# Mutating a nanobody against a DUF669 domain-containing protein

The target is a DUF669 domain-containing protein from Bacteria candidate phyla.

Target sequence: MPIIVKVTEAEIQEPIPEGLYKATVIAVEESTGNFGDYLKFRFEIIDGEQKGVSRTLVASKKIKVSSTGKTSKLYGIIKALTKVEPVMDDDFDVESLKGKACQILVKNGPTKDGITYQNITDVMPL

Starting nanobody, numbered sequentially along the chain: QVQLVESGGGLVQPGGRLRLSCAASGFSLFYYNVQWYRQSPGTERELVAAISILLEDDDYGDSVKGRFTISRDNAKTTVYLEMNSLKPEDTATYYCSAKDEKHEYWGRGTQVTVSS

Co-folded model of the target and the binder:
């Protein structure tokens, strides 16, 4: 059963300079795919020339260590936002992440259908 | 021209290993759900493994869990299927697909034969 992951729920947006931005989580939305549920995080930049710009980050809902011993993407996001090691369990309250502040690393991603998308490549604590 | 090409198939003894490659030319796999399927004559196509590079997640069919590993290169133009502890029942043509909300690309397949 394939996952069809929309690149973003967001429309094509004007690019901003690549780099680190202070941001808060303004929305967390669940969607369903063949890996189970996944999450869409919307981050809003909170200071500087790009204040008010938002970018979306998608992650599998799994909070686990990968097959190589590396933590999952969601594990890292929760750790950065809450500054504590997350608990491996299915009932984590993702709504509790709204309003949390962090730094996001914004980079240009590969082109798709002639469009260059910007992706959040890292989420770090303030 | 957009194209997916599988390679790495061949003949191997039971217990052996093979590594299949699914190479994209003309596009990046970063935004696609990439799957390996297999099919033997007279059977339905079976999902073997899937990866979402964007979600950083993967999954496997029950018959291959623990034996097969799906991965990708740093350039995100190639997805691999590492097949270990191969069994005769793994004999099939293996196909790679890449799918998003608008597109569905398929390779032509590569043959894997596990035989003593």

All structures and binding outcomes here are computational predictions, and none comes from an assay.

## Contacts around target Phe35 and Pro110

Is Tyr32Gln/Ala50Trp likely to hurt binding relative to the starting design, our first incumbent?

Result: No, predicted binding stays about the same, and the incumbent stands. In CDR2, Trp50 keeps alanine's contact with target Phe35 and also reaches Pro2. In CDR1, Gln32 gives up tyrosine's contact with target Lys112. Binder Tyr31 also loses target Tyr117, while binder Ser52 and Asp57 lose Phe35. Gains and losses may cancel.

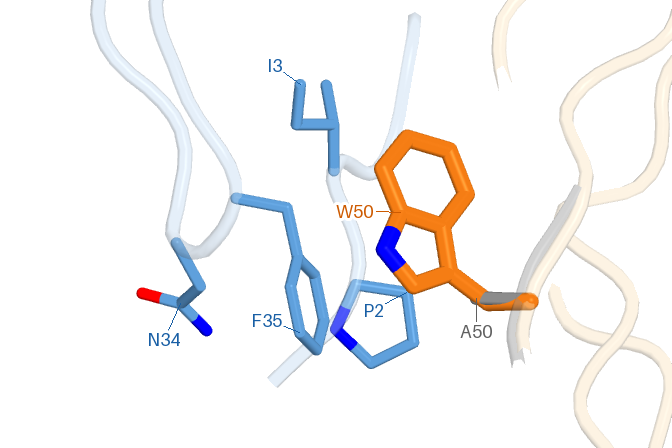
Ala50Trp near target Pro2, Ile3, Asn34 and Phe35, with the old side chain gray, the new one orange and target residues blue. These views use one predicted model apiece and draw its polar contacts as dashes; the text counts only contacts that most of the models share.

What is the likely effect of Asp57Leu in CDR2?

Result: Likely a loss in binding. Aspartate hydrogen-bonds to target Ser60 and forms a salt bridge with Lys62. Leucine still touches both, along with Phe35, but its hydrocarbon side chain makes neither bond. A new contact between binder Leu54 and target Val7 apparently cannot compensate.

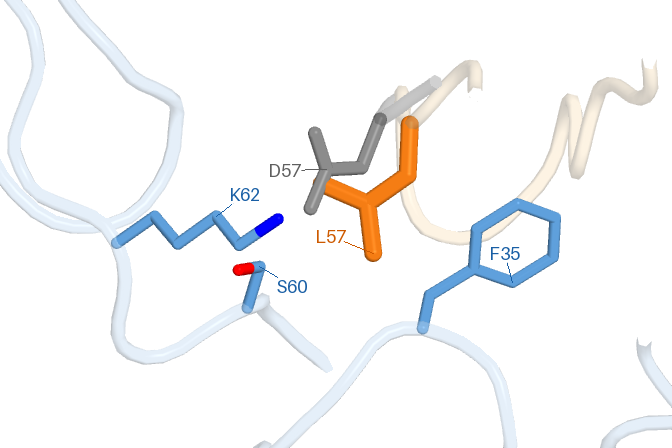
Asp57Leu beside target Phe35, Ser60 and Lys62.

Should the Ser28Tyr candidate bind worse than the incumbent?

Result: Yes, it is predicted to bind far worse. The small CDR1 serine rests against target Pro110, and with tyrosine the model finds no reliable placement for the nanobody. The ring may be too large for this spot.

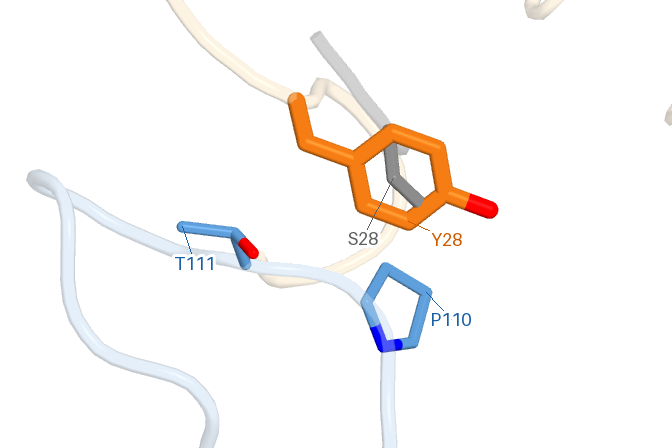
Ser28Tyr next to target Pro110 and Thr111.

Would Asn33Ala/Leu54Glu be expected to hurt the interaction?

Result: No, it is predicted to help, and this candidate becomes the incumbent. In CDR1, Asn33 only grazes target Ile4 and Asn34, whereas Ala33 settles against Asn34 and Phe35. Binder Lys99 now reaches Asn34 too. In CDR2, Glu54 retains leucine's contact with target Val58 and its backbone hydrogen bond to Lys73. A closer fit at the Asn34 loop could contribute, as could negative charge near Lys73, but neither mutation is tested alone.

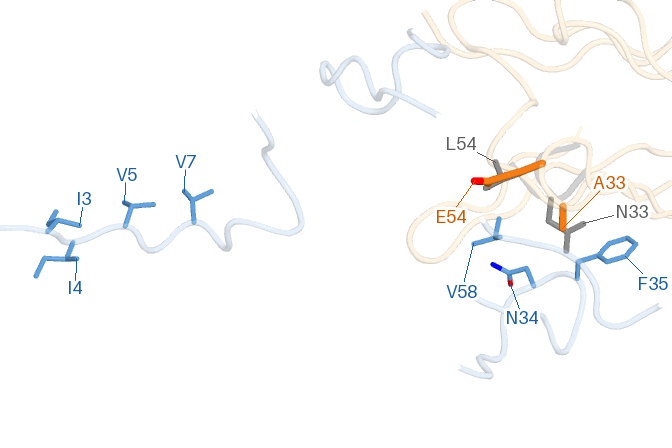
Leu54Glu and Asn33Ala with target Ile3, Ile4, Val5, Val7, Asn34, Phe35 and Val58.

How is Ser52Gly likely to affect binding?

Result: A large loss is predicted. Ser52 lies against target Phe35, and the glycine candidate has no dependable bound arrangement. Removing the side chain may both take away that contact and make CDR2 too flexible.

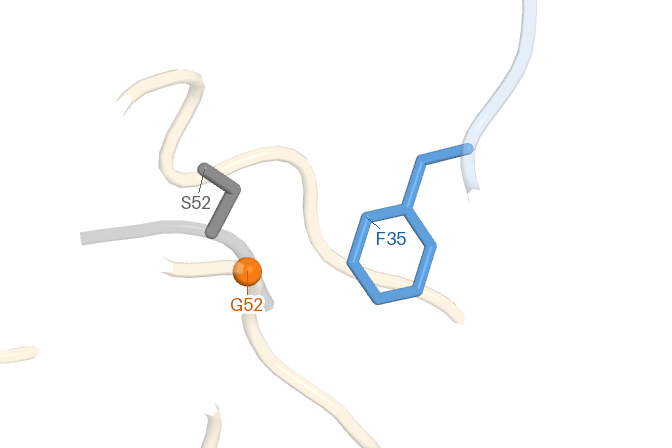
Ser52Gly beside target Phe35.

## The target's Pro110–Lys112 strand and the patch around Val58

In deciding what to keep, should we expect Glu101Tyr to bind worse than the incumbent?

Result: Yes, far worse by prediction. In the incumbent, this CDR3 glutamate forms a salt bridge with target Lys112. Tyrosine is neutral and bulky, and the complex can no longer be modelled with confidence. Losing the charge pair is a plausible cause.

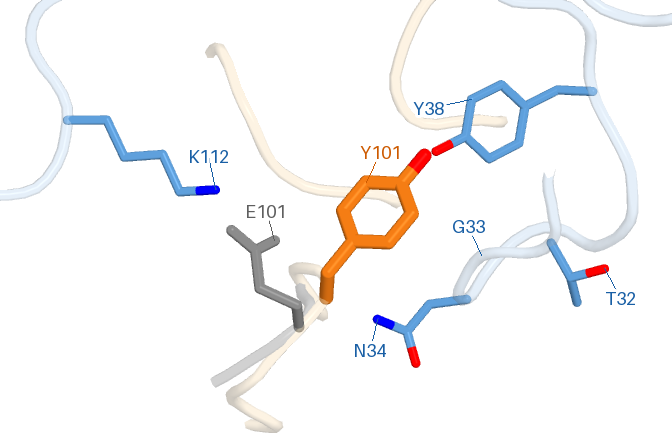
Glu101Tyr, laid onto the earlier design's pose, with target Thr32, Gly33, Asn34, Tyr38 and Lys112.

Is Tyr31Phe/Tyr32His in CDR1 likely to weaken the interaction?

Result: Yes, the predicted weakening is large, and no trustworthy pose emerges. Binder Tyr31 lies against target Pro110, Lys112 and Tyr117, and hydrogen-bonds to Asn119 and the Pro110 backbone. Phenylalanine keeps the ring but lacks the hydroxyl. Because binder Tyr32 only brushes Lys112 in the incumbent, that missing hydroxyl is the likelier cause, although the paired mutations leave this open.

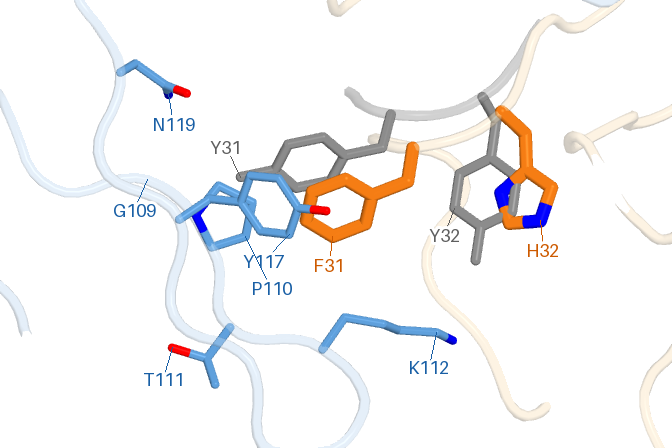
Tyr31Phe and Tyr32His with target Gly109, Pro110, Thr111, Lys112, Tyr117 and Asn119.

What is Leu55Asp likely to do?

Result: Likely a large loss in binding, with the nanobody's placement left uncertain. This CDR2 leucine nestles among target Phe35, Tyr38, Val58 and Ala59. Aspartate would bring a charge to a mostly nonpolar patch, where shedding its surrounding water is probably costly.

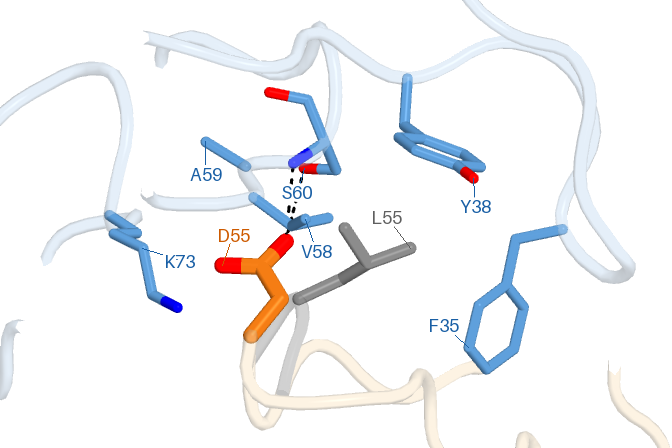
Leu55Asp among target Phe35, Tyr38, Val58, Ala59, Ser60 and Lys73.

Should the Tyr31Leu/Ile51Val candidate bind worse than the incumbent?

Result: Yes, computed binding is far worse. Leu31 still touches target Pro110 and Lys112 but loses Tyr117 and both of tyrosine's hydrogen bonds. In CDR2, position 51 hardly meets target Phe35 with either side chain, so suspicion falls mainly on position 31. A new hydrogen bond from binder His103 to target Asp113 does not rescue the candidate.

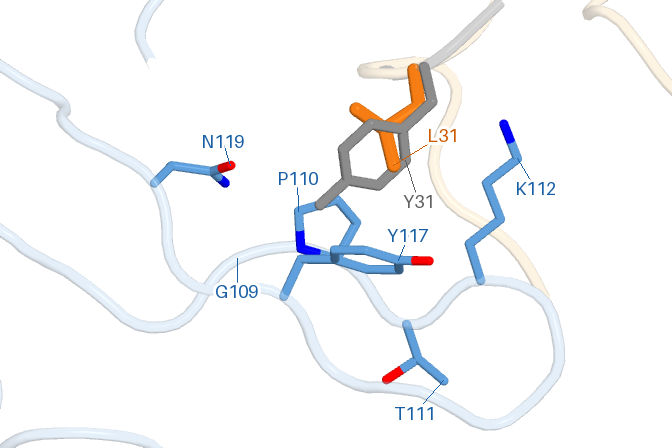
Tyr31Leu with target Gly109, Pro110, Thr111, Lys112, Tyr117 and Asn119.

Is Ser52Arg/Asp58Glu in CDR2 likely to hurt?

Result: No, the predicted interaction stays about the same, and neither mutation is carried forward. Arg52 keeps the contact with target Phe35 and adds a hydrogen bond to the Gly36 backbone. Position 58 bonds to target Lys62 through its backbone as either residue, and binder Asp59 gains a salt bridge to that lysine. These gains may be offset as binder Ala33 loses target Asn34 and binder Leu55 loses Phe35.

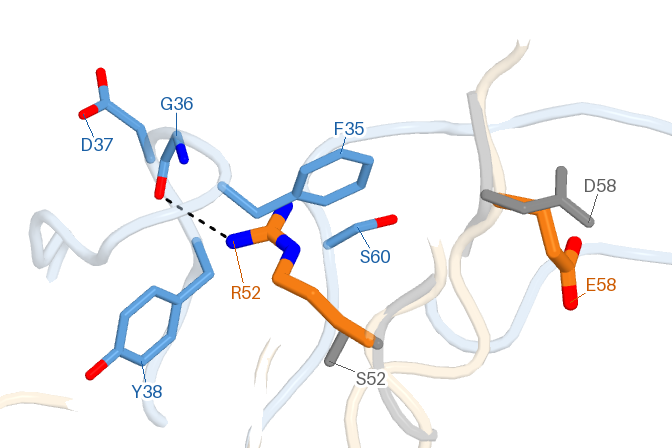
Ser52Arg and Asp58Glu with target Phe35, Gly36, Asp37, Tyr38 and Ser60.

What is the likely effect of Tyr31Val?

Result: A large drop in predicted binding. Valine makes only a glancing contact with target Lys112, losing tyrosine's other contacts and both hydrogen bonds. This single mutation shows that position 31 matters on its own. All three replacements lack a hydroxyl, suggesting that the site needs tyrosine's polar tip as well as its reach.

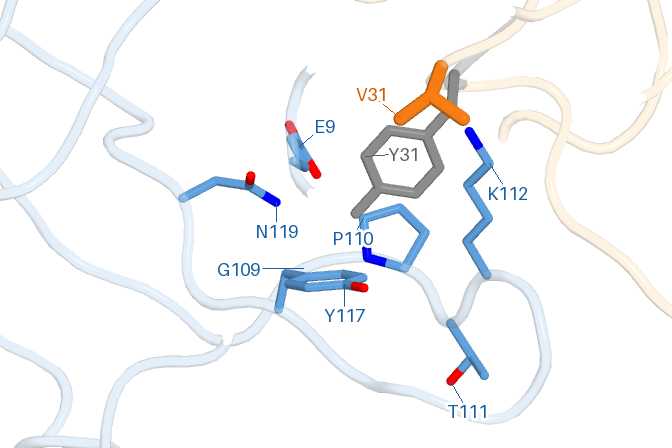
Tyr31Val with target Glu9, Gly109, Pro110, Thr111, Lys112, Tyr117 and Asn119.

## CDR2 against target Ser60, Lys62 and Lys73

Should we expect Asp57Glu to bind worse than the incumbent?

Result: Yes, it is predicted to bind worse. Glutamate preserves all of aspartate's contacts, including the bonds to target Ser60 and Lys62. Elsewhere, however, binder Leu55 loses target Phe35, Lys99 loses Asn34, and Asp100 loses its backbone hydrogen bond to Asn34. The extra methylene may shift the nanobody away from that loop. Together with the leucine candidate, this suggests that both charge and length matter here.

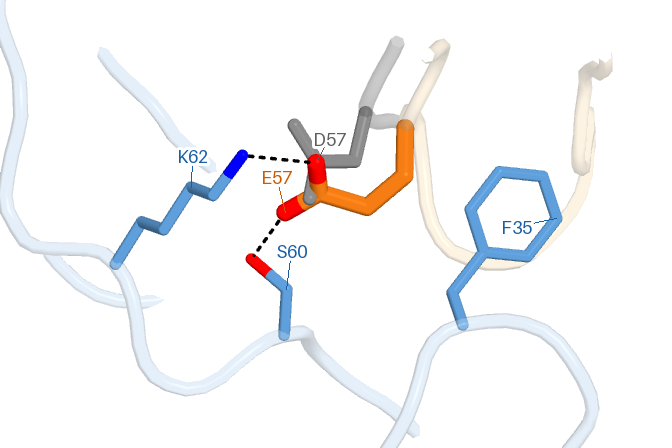
Asp57Glu beside target Phe35, Ser60 and Lys62.

Would Glu56Asp be likely to hurt the interaction?

Result: No, it is expected to help, and this candidate becomes the incumbent. Both acids lie against target Lys73, so the local contact does not explain the gain. Binder Leu55 acquires a backbone-to-backbone hydrogen bond with target Ser60, and His103 in CDR3 bonds to target Asp113. The shorter side chain may let CDR2 sit closer.

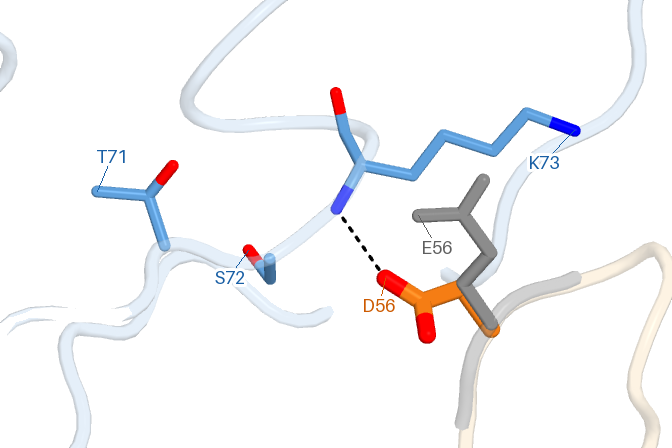
Glu56Asp near target Thr71, Ser72 and Lys73.

How is Leu55Lys likely to affect binding?

Result: Likely a large loss, with no convincing complex predicted. The incumbent's leucine touches target Phe35, Tyr38, Val58, Ala59 and Ser60, and has the new backbone bond to Ser60. Lysine fares as poorly as aspartate does, which suggests that this patch disfavors charge of either sign.

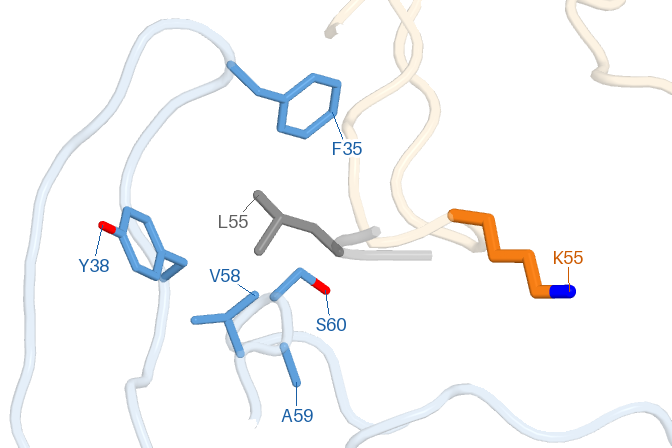
Leu55Lys, laid onto the earlier design's pose, with target Phe35, Tyr38, Val58, Ala59 and Ser60.

Should the Ser52Trp/Asp57Leu candidate bind worse than the incumbent?

Result: Yes, it is modelled to bind far worse. Trp52 still touches target Phe35, but Leu57 loses that contact and both of aspartate's bonds to Ser60 and Lys62. Binder Leu55 also loses Phe35, and Lys99 loses target Asn34. Asp57Leu alone causes a smaller predicted loss in the starting design, so the rigid indole may add crowding that flexible arginine avoids. The different backgrounds make that comparison uncertain.

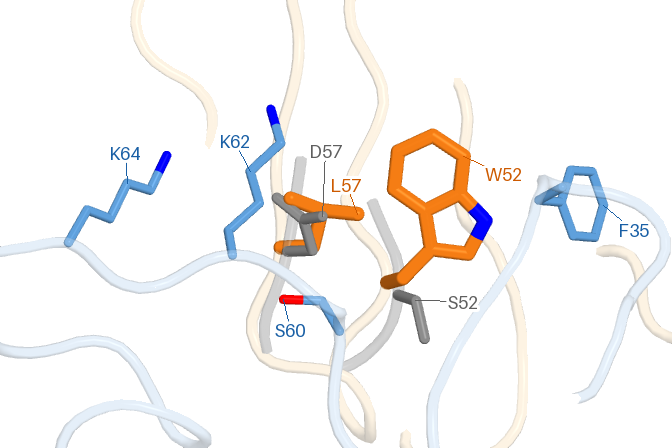
Asp57Leu and Ser52Trp with target Phe35, Ser60, Lys62 and Lys64.

## What the target wants from a binder

The best design carries Asn33Ala/Leu54Glu/Glu56Asp. It is predicted to bind far better than the starting nanobody, through a confidently modelled interface.

Final sequence: QVQLVESGGGLVQPGGRLRLSCAASGFSLFYYAVQWYRQSPGTERELVAAISIELDDDDYGDSVKGRFTISRDNAKTTVYLEMNSLKPEDTATYYCSAKDEKHEYWGRGTQVTVSS

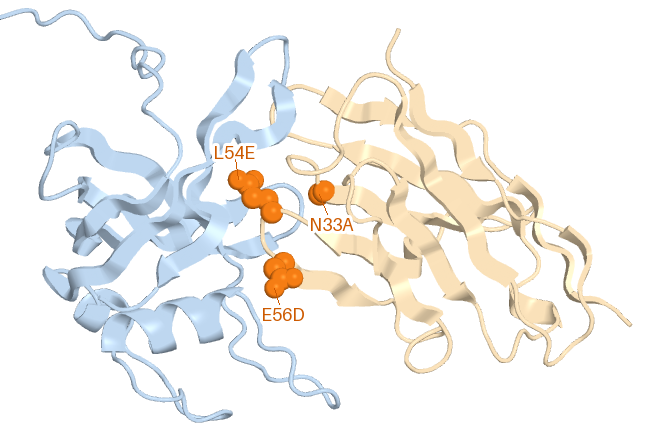
The final complex, with the target pale blue, the binder pale orange and side chains that differ from the start as orange spheres.

Along the target's Pro110–Lys112 strand, the predictions favor binder Tyr31, with a ring for surface contact and a hydroxyl for hydrogen bonding. They also favor a small residue at 28 and an acid at 101, which joins Asp100 in pairing with target Lys112.

In CDR2, they favor hydrophobic Leu55 against target Phe35, Tyr38, Val58 and Ala59, flanked by acids. Aspartate is preferred to glutamate both at 56, beside target Lys73, and at 57, where it bonds to Ser60 and Lys62. Ala33 and Glu54 are favored as a pair. Serine suffices at 52, and arginine is tolerated there alongside Glu58.

The predictions argue against replacing Tyr31 or Asp57, placing charge at 55, glycine at 52, or tyrosine at 28 or 101. Added contacts bring no predicted gain in the candidates that also give up some of their hold on the target's Asn34–Phe35 loop.